Editing a nanobody against a bacterial response regulatory domain-containing protein

The target is a bacterial response regulatory domain-containing protein: MKKKFNILIVDDDPQIHKIIGKMLPMETYTVRSSFSGPEALLNIEKEKPDLVILDIMMPKVSGIEVCNKIKGNQATSDIMVLILSAKDAQEDRIEGLAHGADDYIAKPFHMRHLIRKIEHMLQNKNSMTVSQ

The starting binder is this nanobody, numbered sequentially along its chain: QVQLQESGGGLVQAGGSLRLSCVASGRIFDDYLNVWFRQAPGKERKFVAAILDDSTKYAESVKGRFTISRDNAKNTVHLQMNSLKPEDTAVYYCHSKSMPSGRHYWGKGTQVTVSS

Structure prediction before any mutation:
Amino acid sequence: MKKKFNILIVDDDPQIHKIIGKMLPMETYTVRSSFSGPEALLNIEKEKPDLVILDIMMPKVSGIEVCNKIKGNQATSDIMVLILSAKDAQEDRIEGLAHGADDYIAKPFHMRHLIRKIEHMLQNKNSMTVSQ
Amino acid sequence: QVQLQESGGGLVQAGGSLRLSCVASGRIFDDYLNVWFRQAPGKERKFVAAILDDSTKYAESVKGRFTISRDNAKNTVHLQMNSLKPEDTAVYYCHSKSMPSGRHYWGKGTQVTVSS
């Protein structure tokens, strides 16, 4: 049996967690939820995920700030960060990518595209496991 | 292998302008994320501006004063800096990320000093 990939969903909207959680295959993924930036950082510290799906438009602590903290810490900088953003949030998306986010997907999203994104990112993680 | 070299820094009076250039030794494609960062003495490196395809993002502190652009034919990224202020004083770094491969490339930085 192969080890499951650990996915942390970070979004203040509970519906996003339900949608993504139902669609990710339980045979392949362990899915955890955080509903705020501070909660996400604590959960990452307790158990390091392989990939974080991160909404950039959260109250108080933005997803860009969360991404910055993940990528700025050597212990967590290898976590893959997938930005989840509204269609019209192009500037925030670019800023997240500039701060080290690995890729993005726009809301609303097709679940096949989300799954394909995650698979590709986890393949790239294996190819880039040694920091340059 | 991509190597980045910044140029165009220097000493300028407040209110003046500078144009930074970042020349790549390898090819830069539309699907590269190109970023300018800056680092003032004793401070963390901070985001200034980014360009991916035709989309751009600026730090609030430079919005309306700085313009990032890319010339793929010349493998060059520019940062036009207008209405410079003493608080813009920093080492400015060019950064490129290949979105397909995820590889990152950094320049060595160029000093910008704005006197009052």
């Amino acid at each position: 049996m192969k080890k499951k990939f650990n996915i942390l969903i970070v979004d203040d909207d509970p519906q996003i967690h339900k949608i993504i959680g139902k669609m990710l295959p339980m045979e392949t993924y362990t899915v955890r939820s955080s509903f705020s930036g501070p909660e996400a950082l604590l959960n990452i510290e307790k158990e390091k995920p392989d990939l974080v799906i991160l909404d950039i438009m959260m109250p108080k602590v933005s997803g860009i700030e969360v991404c910055n903290k993940i990528k700025g810490n050597q212990a967590t900088s290898d976590i893959m960060v997938l930005i989840l953003s509204a269609k019209d949030a192009q500037e925030d998306r670019i800023e997240g990518l500039a701060h080290g986010a690995d890729d993005y997907i726009a809301k609303p999203f097709h679940m096949r595209h989300l799954i394909r994104k995650i698979e590709h990112m986890l393949q790239n993680k294996n190819s880039m496991t040694v920091s340059q | 292998q991509v190597q980045l070299q910044e140029s165009g820094g220097g000493l300028v009076q407040a209110g003046g302008s500078l144009r930074l250039s970042c020349v790549a030794s390898g090819r830069i494609f539309d699907d590269y994320l190109n970023v300018w960062f800056r680092q003032a003495p004793g401070k963390e490196r901070k985001f200034v501006a980014a360009i991916l395809d035709d989309s751009t993002k600026y730090a609030e502190s430079v919005k309306g004063r700085f313009t990032i652009s890319r010339d793929n034919a010349k493998n060059t990224v520019h940062l036009q800096m207008n209405s410079l202020k003493p608080e813009d004083t920093a080492v400015y770094y060019c950064h490129s990320k290949s979105m397909p491969s995820g590889r990152h490339y950094w320049g060595k930085g160029t000093q910008v000093t704005v006197s009052s």

All structures and effects on binding described here come from computational prediction, not from laboratory measurement.

Does A50Y, in the binder's CDR2 loop, weaken binding? Yes, it is predicted to. The alanine only grazes target helix residues I94 and A98, and with tyrosine there is no reliable model of the complex. The space may be too tight for a ring. The starting sequence remains the working design.

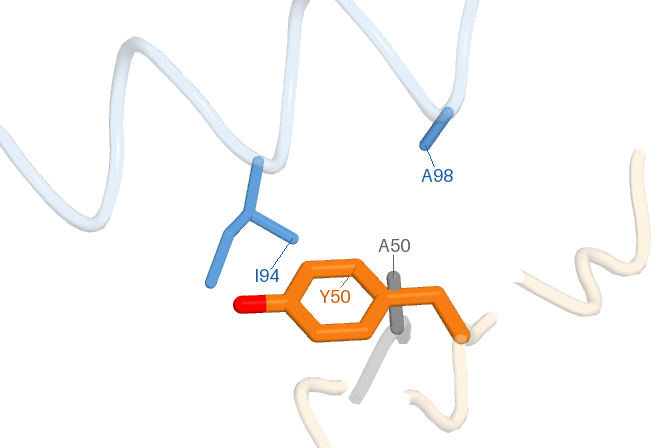
Binder edit A50Y, with the old side chain in gray, the new one in orange, and target I94 and A98 in blue. Here and below, any dashes link polar atoms that lie close in one sampled model; the discussion ignores those that don't recur across predictions.

Is binding better after K57N in CDR2, or not? It is predicted to be worse, so the edit is dropped. The lysine lies against target E91, I94 and E95 and forms salt bridges with D92 and E95. The asparagine variant cannot be placed with confidence, leaving open whether losing lysine or adding a polar amide is responsible.

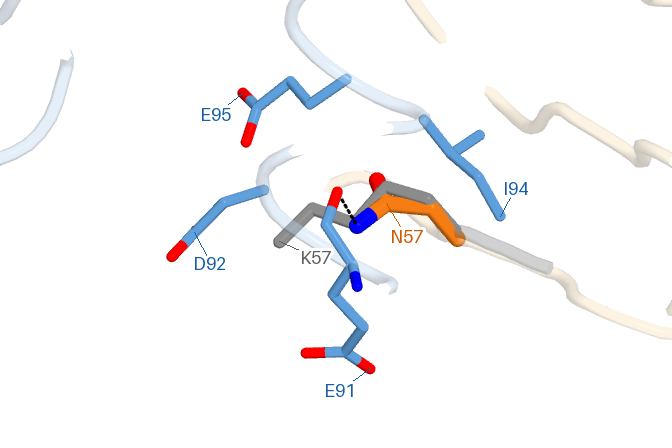
Binder edit K57N beside target E91, D92, I94 and E95.

Is K97N, in CDR3, harmful or helpful? Harmful, the prediction suggests, and K97 stays. The lysine donates a hydrogen bond to the backbone of target loop residue A101. Asparagine may be too short to do the same, though the variant gives no dependable structure to check.

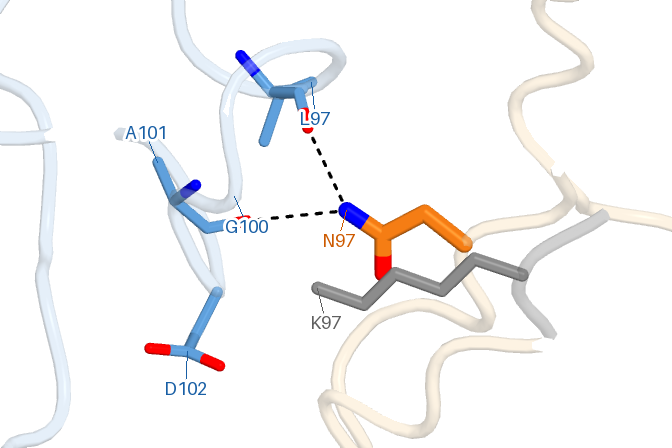
Binder edit K97N beside target L97, G100, A101 and D102.

Do S55G in CDR2 and P100R in CDR3 together weaken binding? No, they are predicted to strengthen it, and both enter the working design. Binder S55 brushes target I94, while glycine brushes Q90 as well. Binder P100 has no consistent partner, while arginine lightly touches target H120 and N124. These faint contacts explain little, and neither edit can be credited alone.

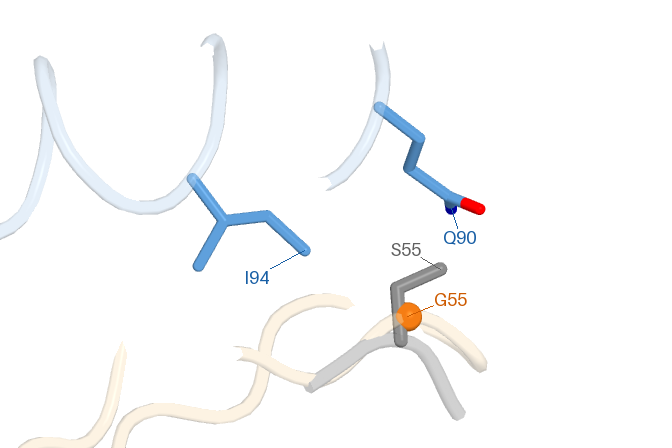
Binder edit S55G beside target Q90 and I94.

Is binding better after S101T in CDR3, or not? Predicted binding is about unchanged, so serine stays. It skims target N124 and M128, whereas threonine skims only N124. Neither small hydroxyl side chain appears to contribute much.

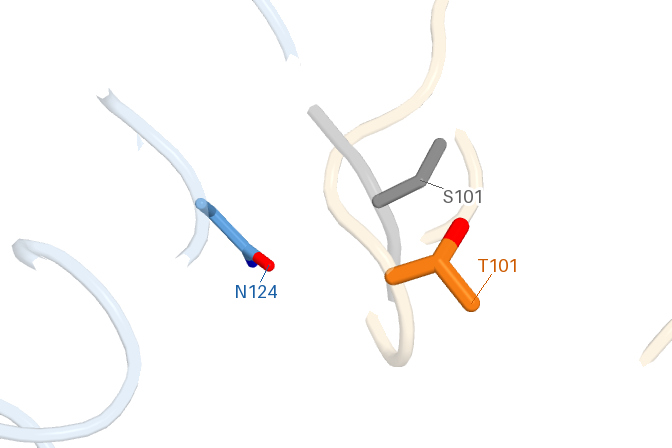
Binder edit S101T beside target N124.

Is L33I, in CDR1, harmful or helpful? Harmful, as modelled, and leucine is kept. It rests on target L97 and A98, and isoleucine retains both while adding I94. The contacts alone do not explain the decline; branching closer to the backbone may fit this spot less comfortably.

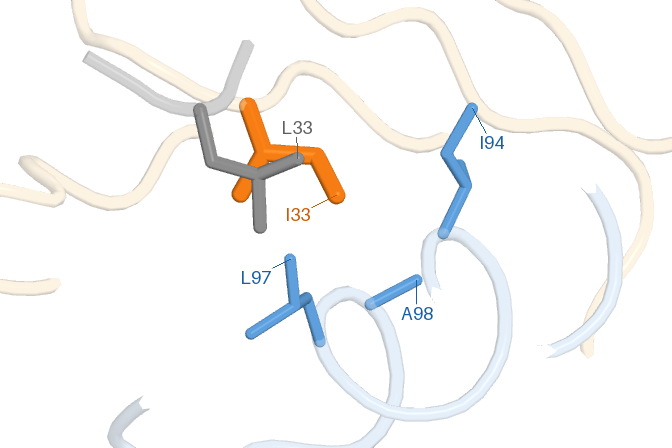
Binder edit L33I beside target I94, L97 and A98.

Does K97Y weaken binding? Yes, the predicted loss is large, and the edit is discarded. In the working design, binder K97 hydrogen-bonds to the backbone of target A101 and D102 and leans on D102. Tyrosine yields no trustworthy complex. Its rigid ring probably cannot replace a flexible chain that carries a charged amine to backbone oxygens.

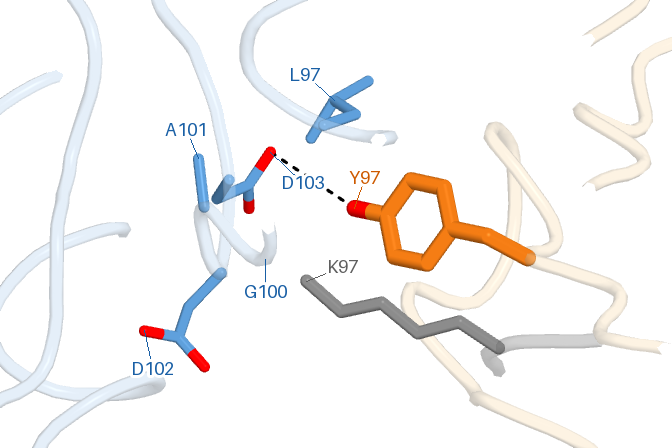
Binder edit K97Y beside target L97, G100, A101, D102 and D103.

Is binding better after L33K, or not? It is computed to be far worse, so the binder keeps L33. Leucine meets the nonpolar side chains of target L97 and A98, while the lysine variant has no clear placement. Burying a charge on that patch is likely to be costly.

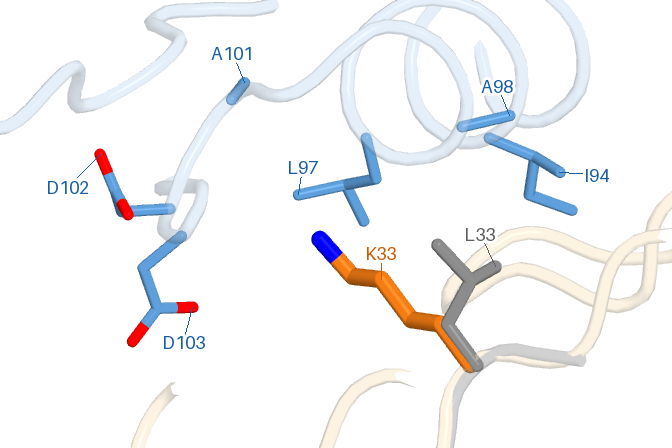
Binder edit L33K, overlaid on the earlier design's pose, with target I94, L97, A98, A101, D102 and D103.

Is K97N harmful or helpful now that the binder carries G55 and R100? Very harmful, by prediction, and lysine stays again. Its hydrogen bonds to target A101 and D102 give way to a complex too uncertain to interpret. The drop exceeds that of the earlier K97N round, perhaps because lysine now does more.

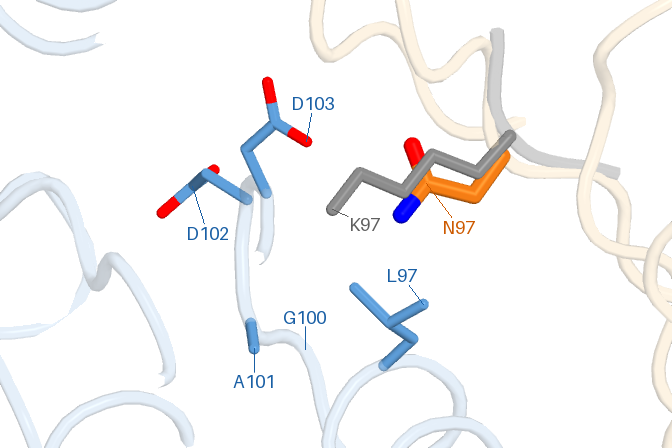
Binder edit K97N beside target L97, G100, A101, D102 and D103.

Does K57A weaken binding? No, modelled binding strengthens, and A57 joins the working design. Alanine gives up the salt bridge to target E95 but still sits against E91, I94 and E95, and binder framework residue F47 gains contact with E95. The charge is therefore dispensable. Since asparagine fares worse here, a small nonpolar side chain may be what lets this surface settle against the helix.

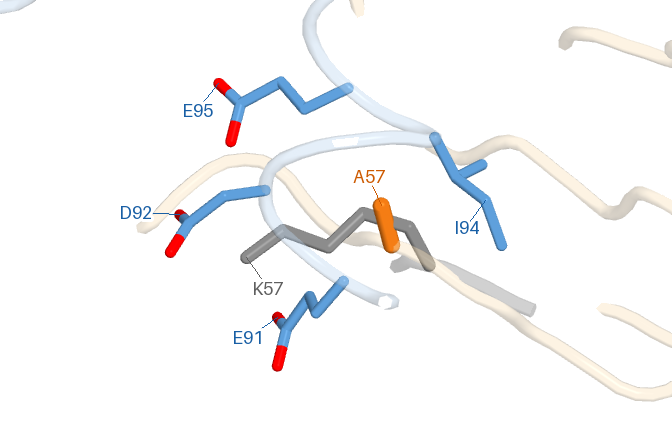
Binder edit K57A beside target E91, D92, I94 and E95.

Is binding better after S101T on this updated design, or not? Again the prediction is about the same, and serine remains. Neither residue now holds a lasting contact with the target, so the extra methyl group seems to have nothing to engage.

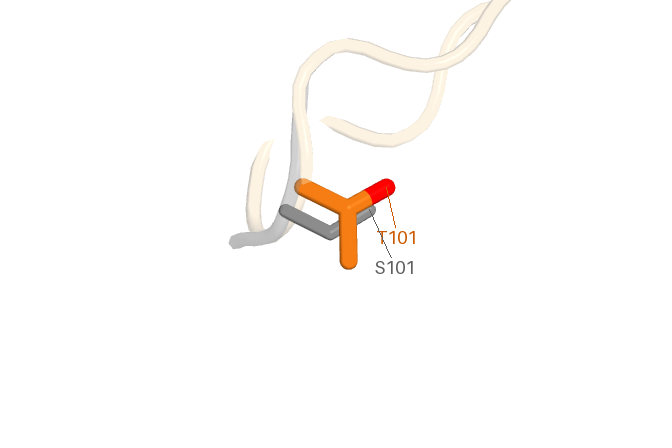
Binder edit S101T, with no target residue near enough to draw.

Are K97D and M99I, made together in CDR3, harmful or helpful? Strongly harmful, the calculation suggests, and neither is kept. Beforehand, binder K97 bonds to the backbone of target A101 and binder M99 rests on target L97; afterwards, no convincing arrangement emerges. Aspartate cannot donate that bond and may repel target D102, but this round does not separate the two edits.

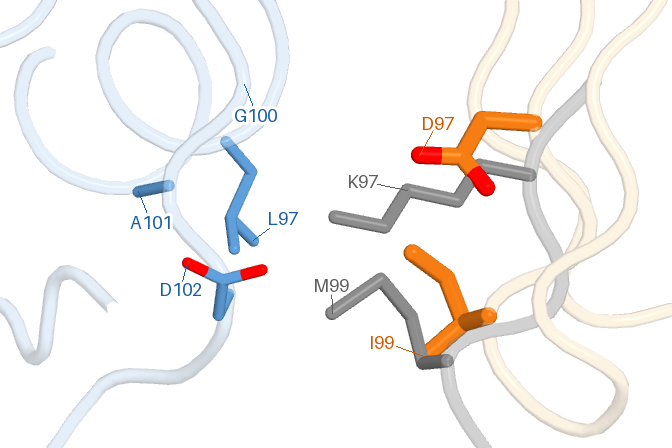
Binder edits K97D and M99I beside target L97, G100, A101 and D102.

Does L52Y, in CDR2, weaken binding? No, predicted binding looks unaffected, and leucine stays. Leucine contacts target I94, and the larger tyrosine also reaches target L97 and Y104. However, binder M99 loses its hold on target L97, so the gain and loss may cancel.

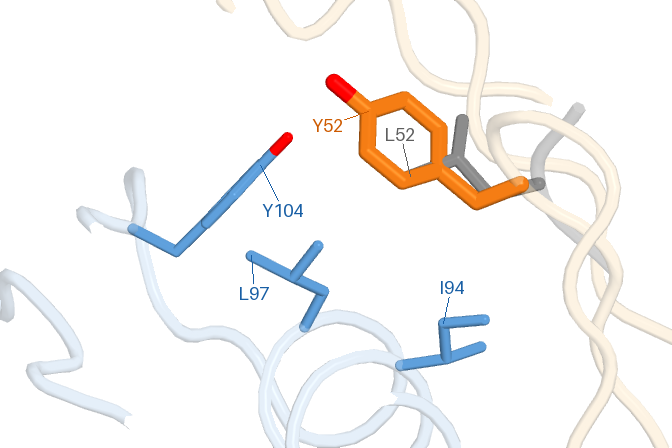
Binder edit L52Y beside target I94, L97 and Y104.

Is binding better after H104R in CDR3, or not? Better, according to the prediction, and the edit is carried forward. Histidine has no stable target contact, whereas arginine hydrogen-bonds to the backbone of target G100. Binder K97 also regains its bond to the backbone of target D102, and the backbone of binder R100 bonds to target N124. A second long hydrogen-bond donor plausibly steadies CDR3 against the target loop.

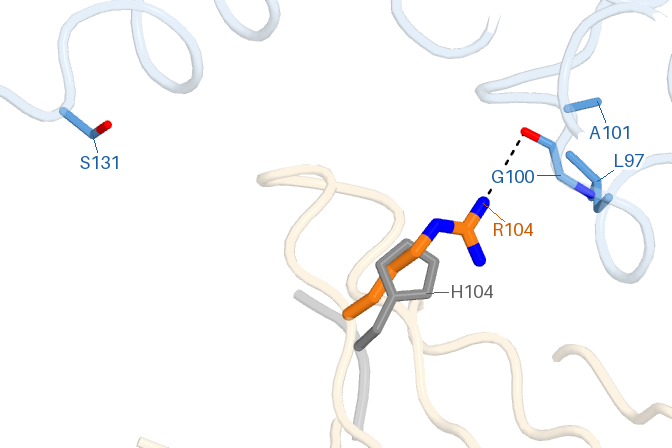
Binder edit H104R beside target L97, G100, A101 and S131.

Is M99K harmful or helpful? Harmful, as computed, so methionine is retained. It nestles against target L97 and D103, while lysine finds no regular partner. The backbone of binder R100 also loses its bonds to target H120 and N124. Binder R104 gains a bond to the backbone of target L97 and contact with G100, apparently too little to compensate.

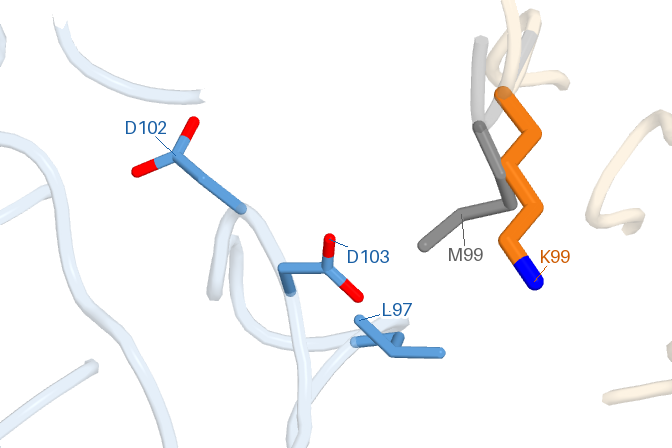
Binder edit M99K beside target L97, D102 and D103.

Does R104Y weaken binding? Yes, in the prediction it does, and arginine stays. Tyrosine loses the bond to target G100 without a lasting replacement. Binder K97 also loses its bond to target D102, and binder M99 parts from target D103. Neither histidine nor tyrosine engages from this position, suggesting that arginine's reach and charge matter.

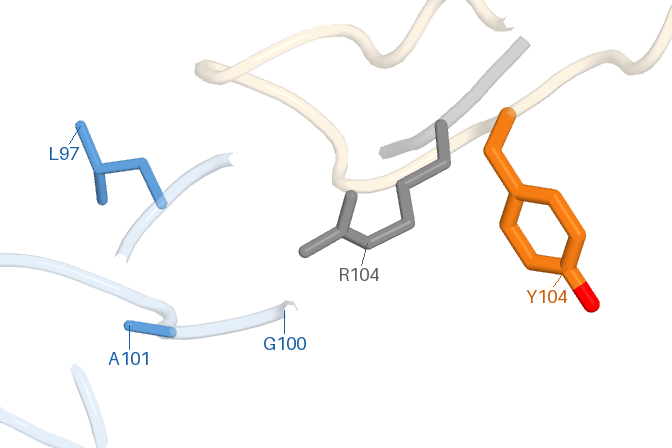
Binder edit R104Y beside target L97, G100 and A101.

Is binding better after G102Y in CDR3, or not? Better, yes, as modelled, and the working design takes it on. Glycine only grazes target N124 and M128. Tyrosine fits against target M80, D102, D103, H120, M121 and N124 and hydrogen-bonds to D103. Binder R104 gains a salt bridge with target D102, although binder R100 loses its backbone bond to target N124. The ring seems to fill unused space between the target's strands and a helix.

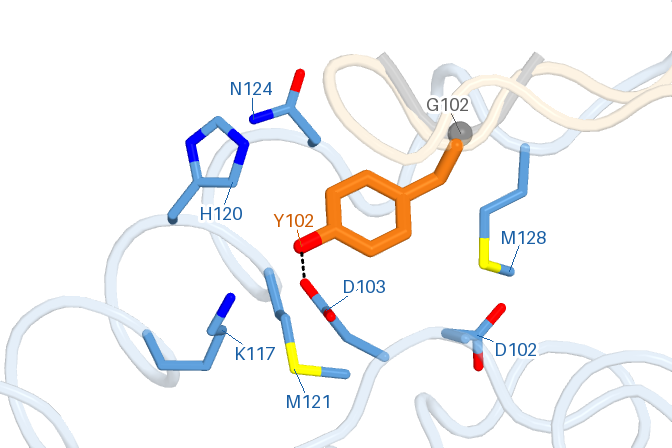
Binder edit G102Y beside target D102, D103, K117, H120, M121, N124 and M128.

The best design overall carries S55G, K57A, P100R, G102Y and H104R. Its interface is modelled with confidence, and it is predicted to bind far better than the start. Its sequence is: QVQLQESGGGLVQAGGSLRLSCVASGRIFDDYLNVWFRQAPGKERKFVAAILDDGTAYAESVKGRFTISRDNAKNTVHLQMNSLKPEDTAVYYCHSKSMRSYRRYWGKGTQVTVSS

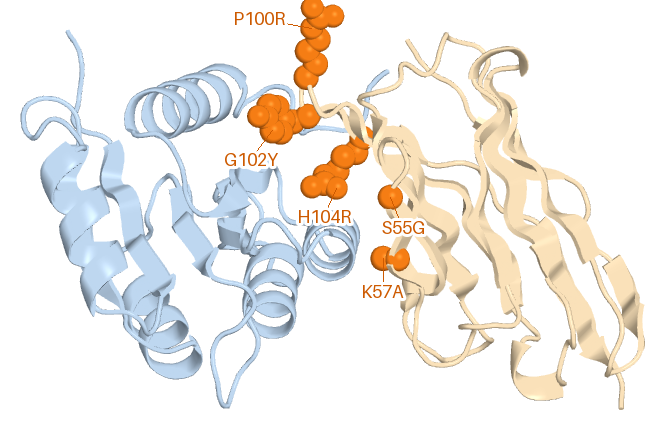
The whole final complex, with the target in pale blue, the binder in pale orange, and side chains that differ from the start as orange spheres.

Against the target helix running through E91 to H99, the predictions favor a mostly nonpolar binder surface made of L33, V35, F47, L52 and A57, with framework K63 forming a salt bridge to target E91. Shape appears to matter: leucine beats isoleucine and especially lysine at binder position 33, alanine beats tyrosine at 50, and alanine is preferred to lysine or asparagine at 57.

At the target loop from G100 to D102, they favor long, positively charged donors, namely binder K97 and R104. Every variant tried that replaces K97 fares worse, as does tyrosine at binder position 104. Nearby, they favor methionine over lysine at binder position 99, and a tyrosine at 102 that both fills space and hydrogen-bonds. Binder G55 and R100 are supported only as a pair, while threonine at 101 and tyrosine at 52 bring no predicted benefit.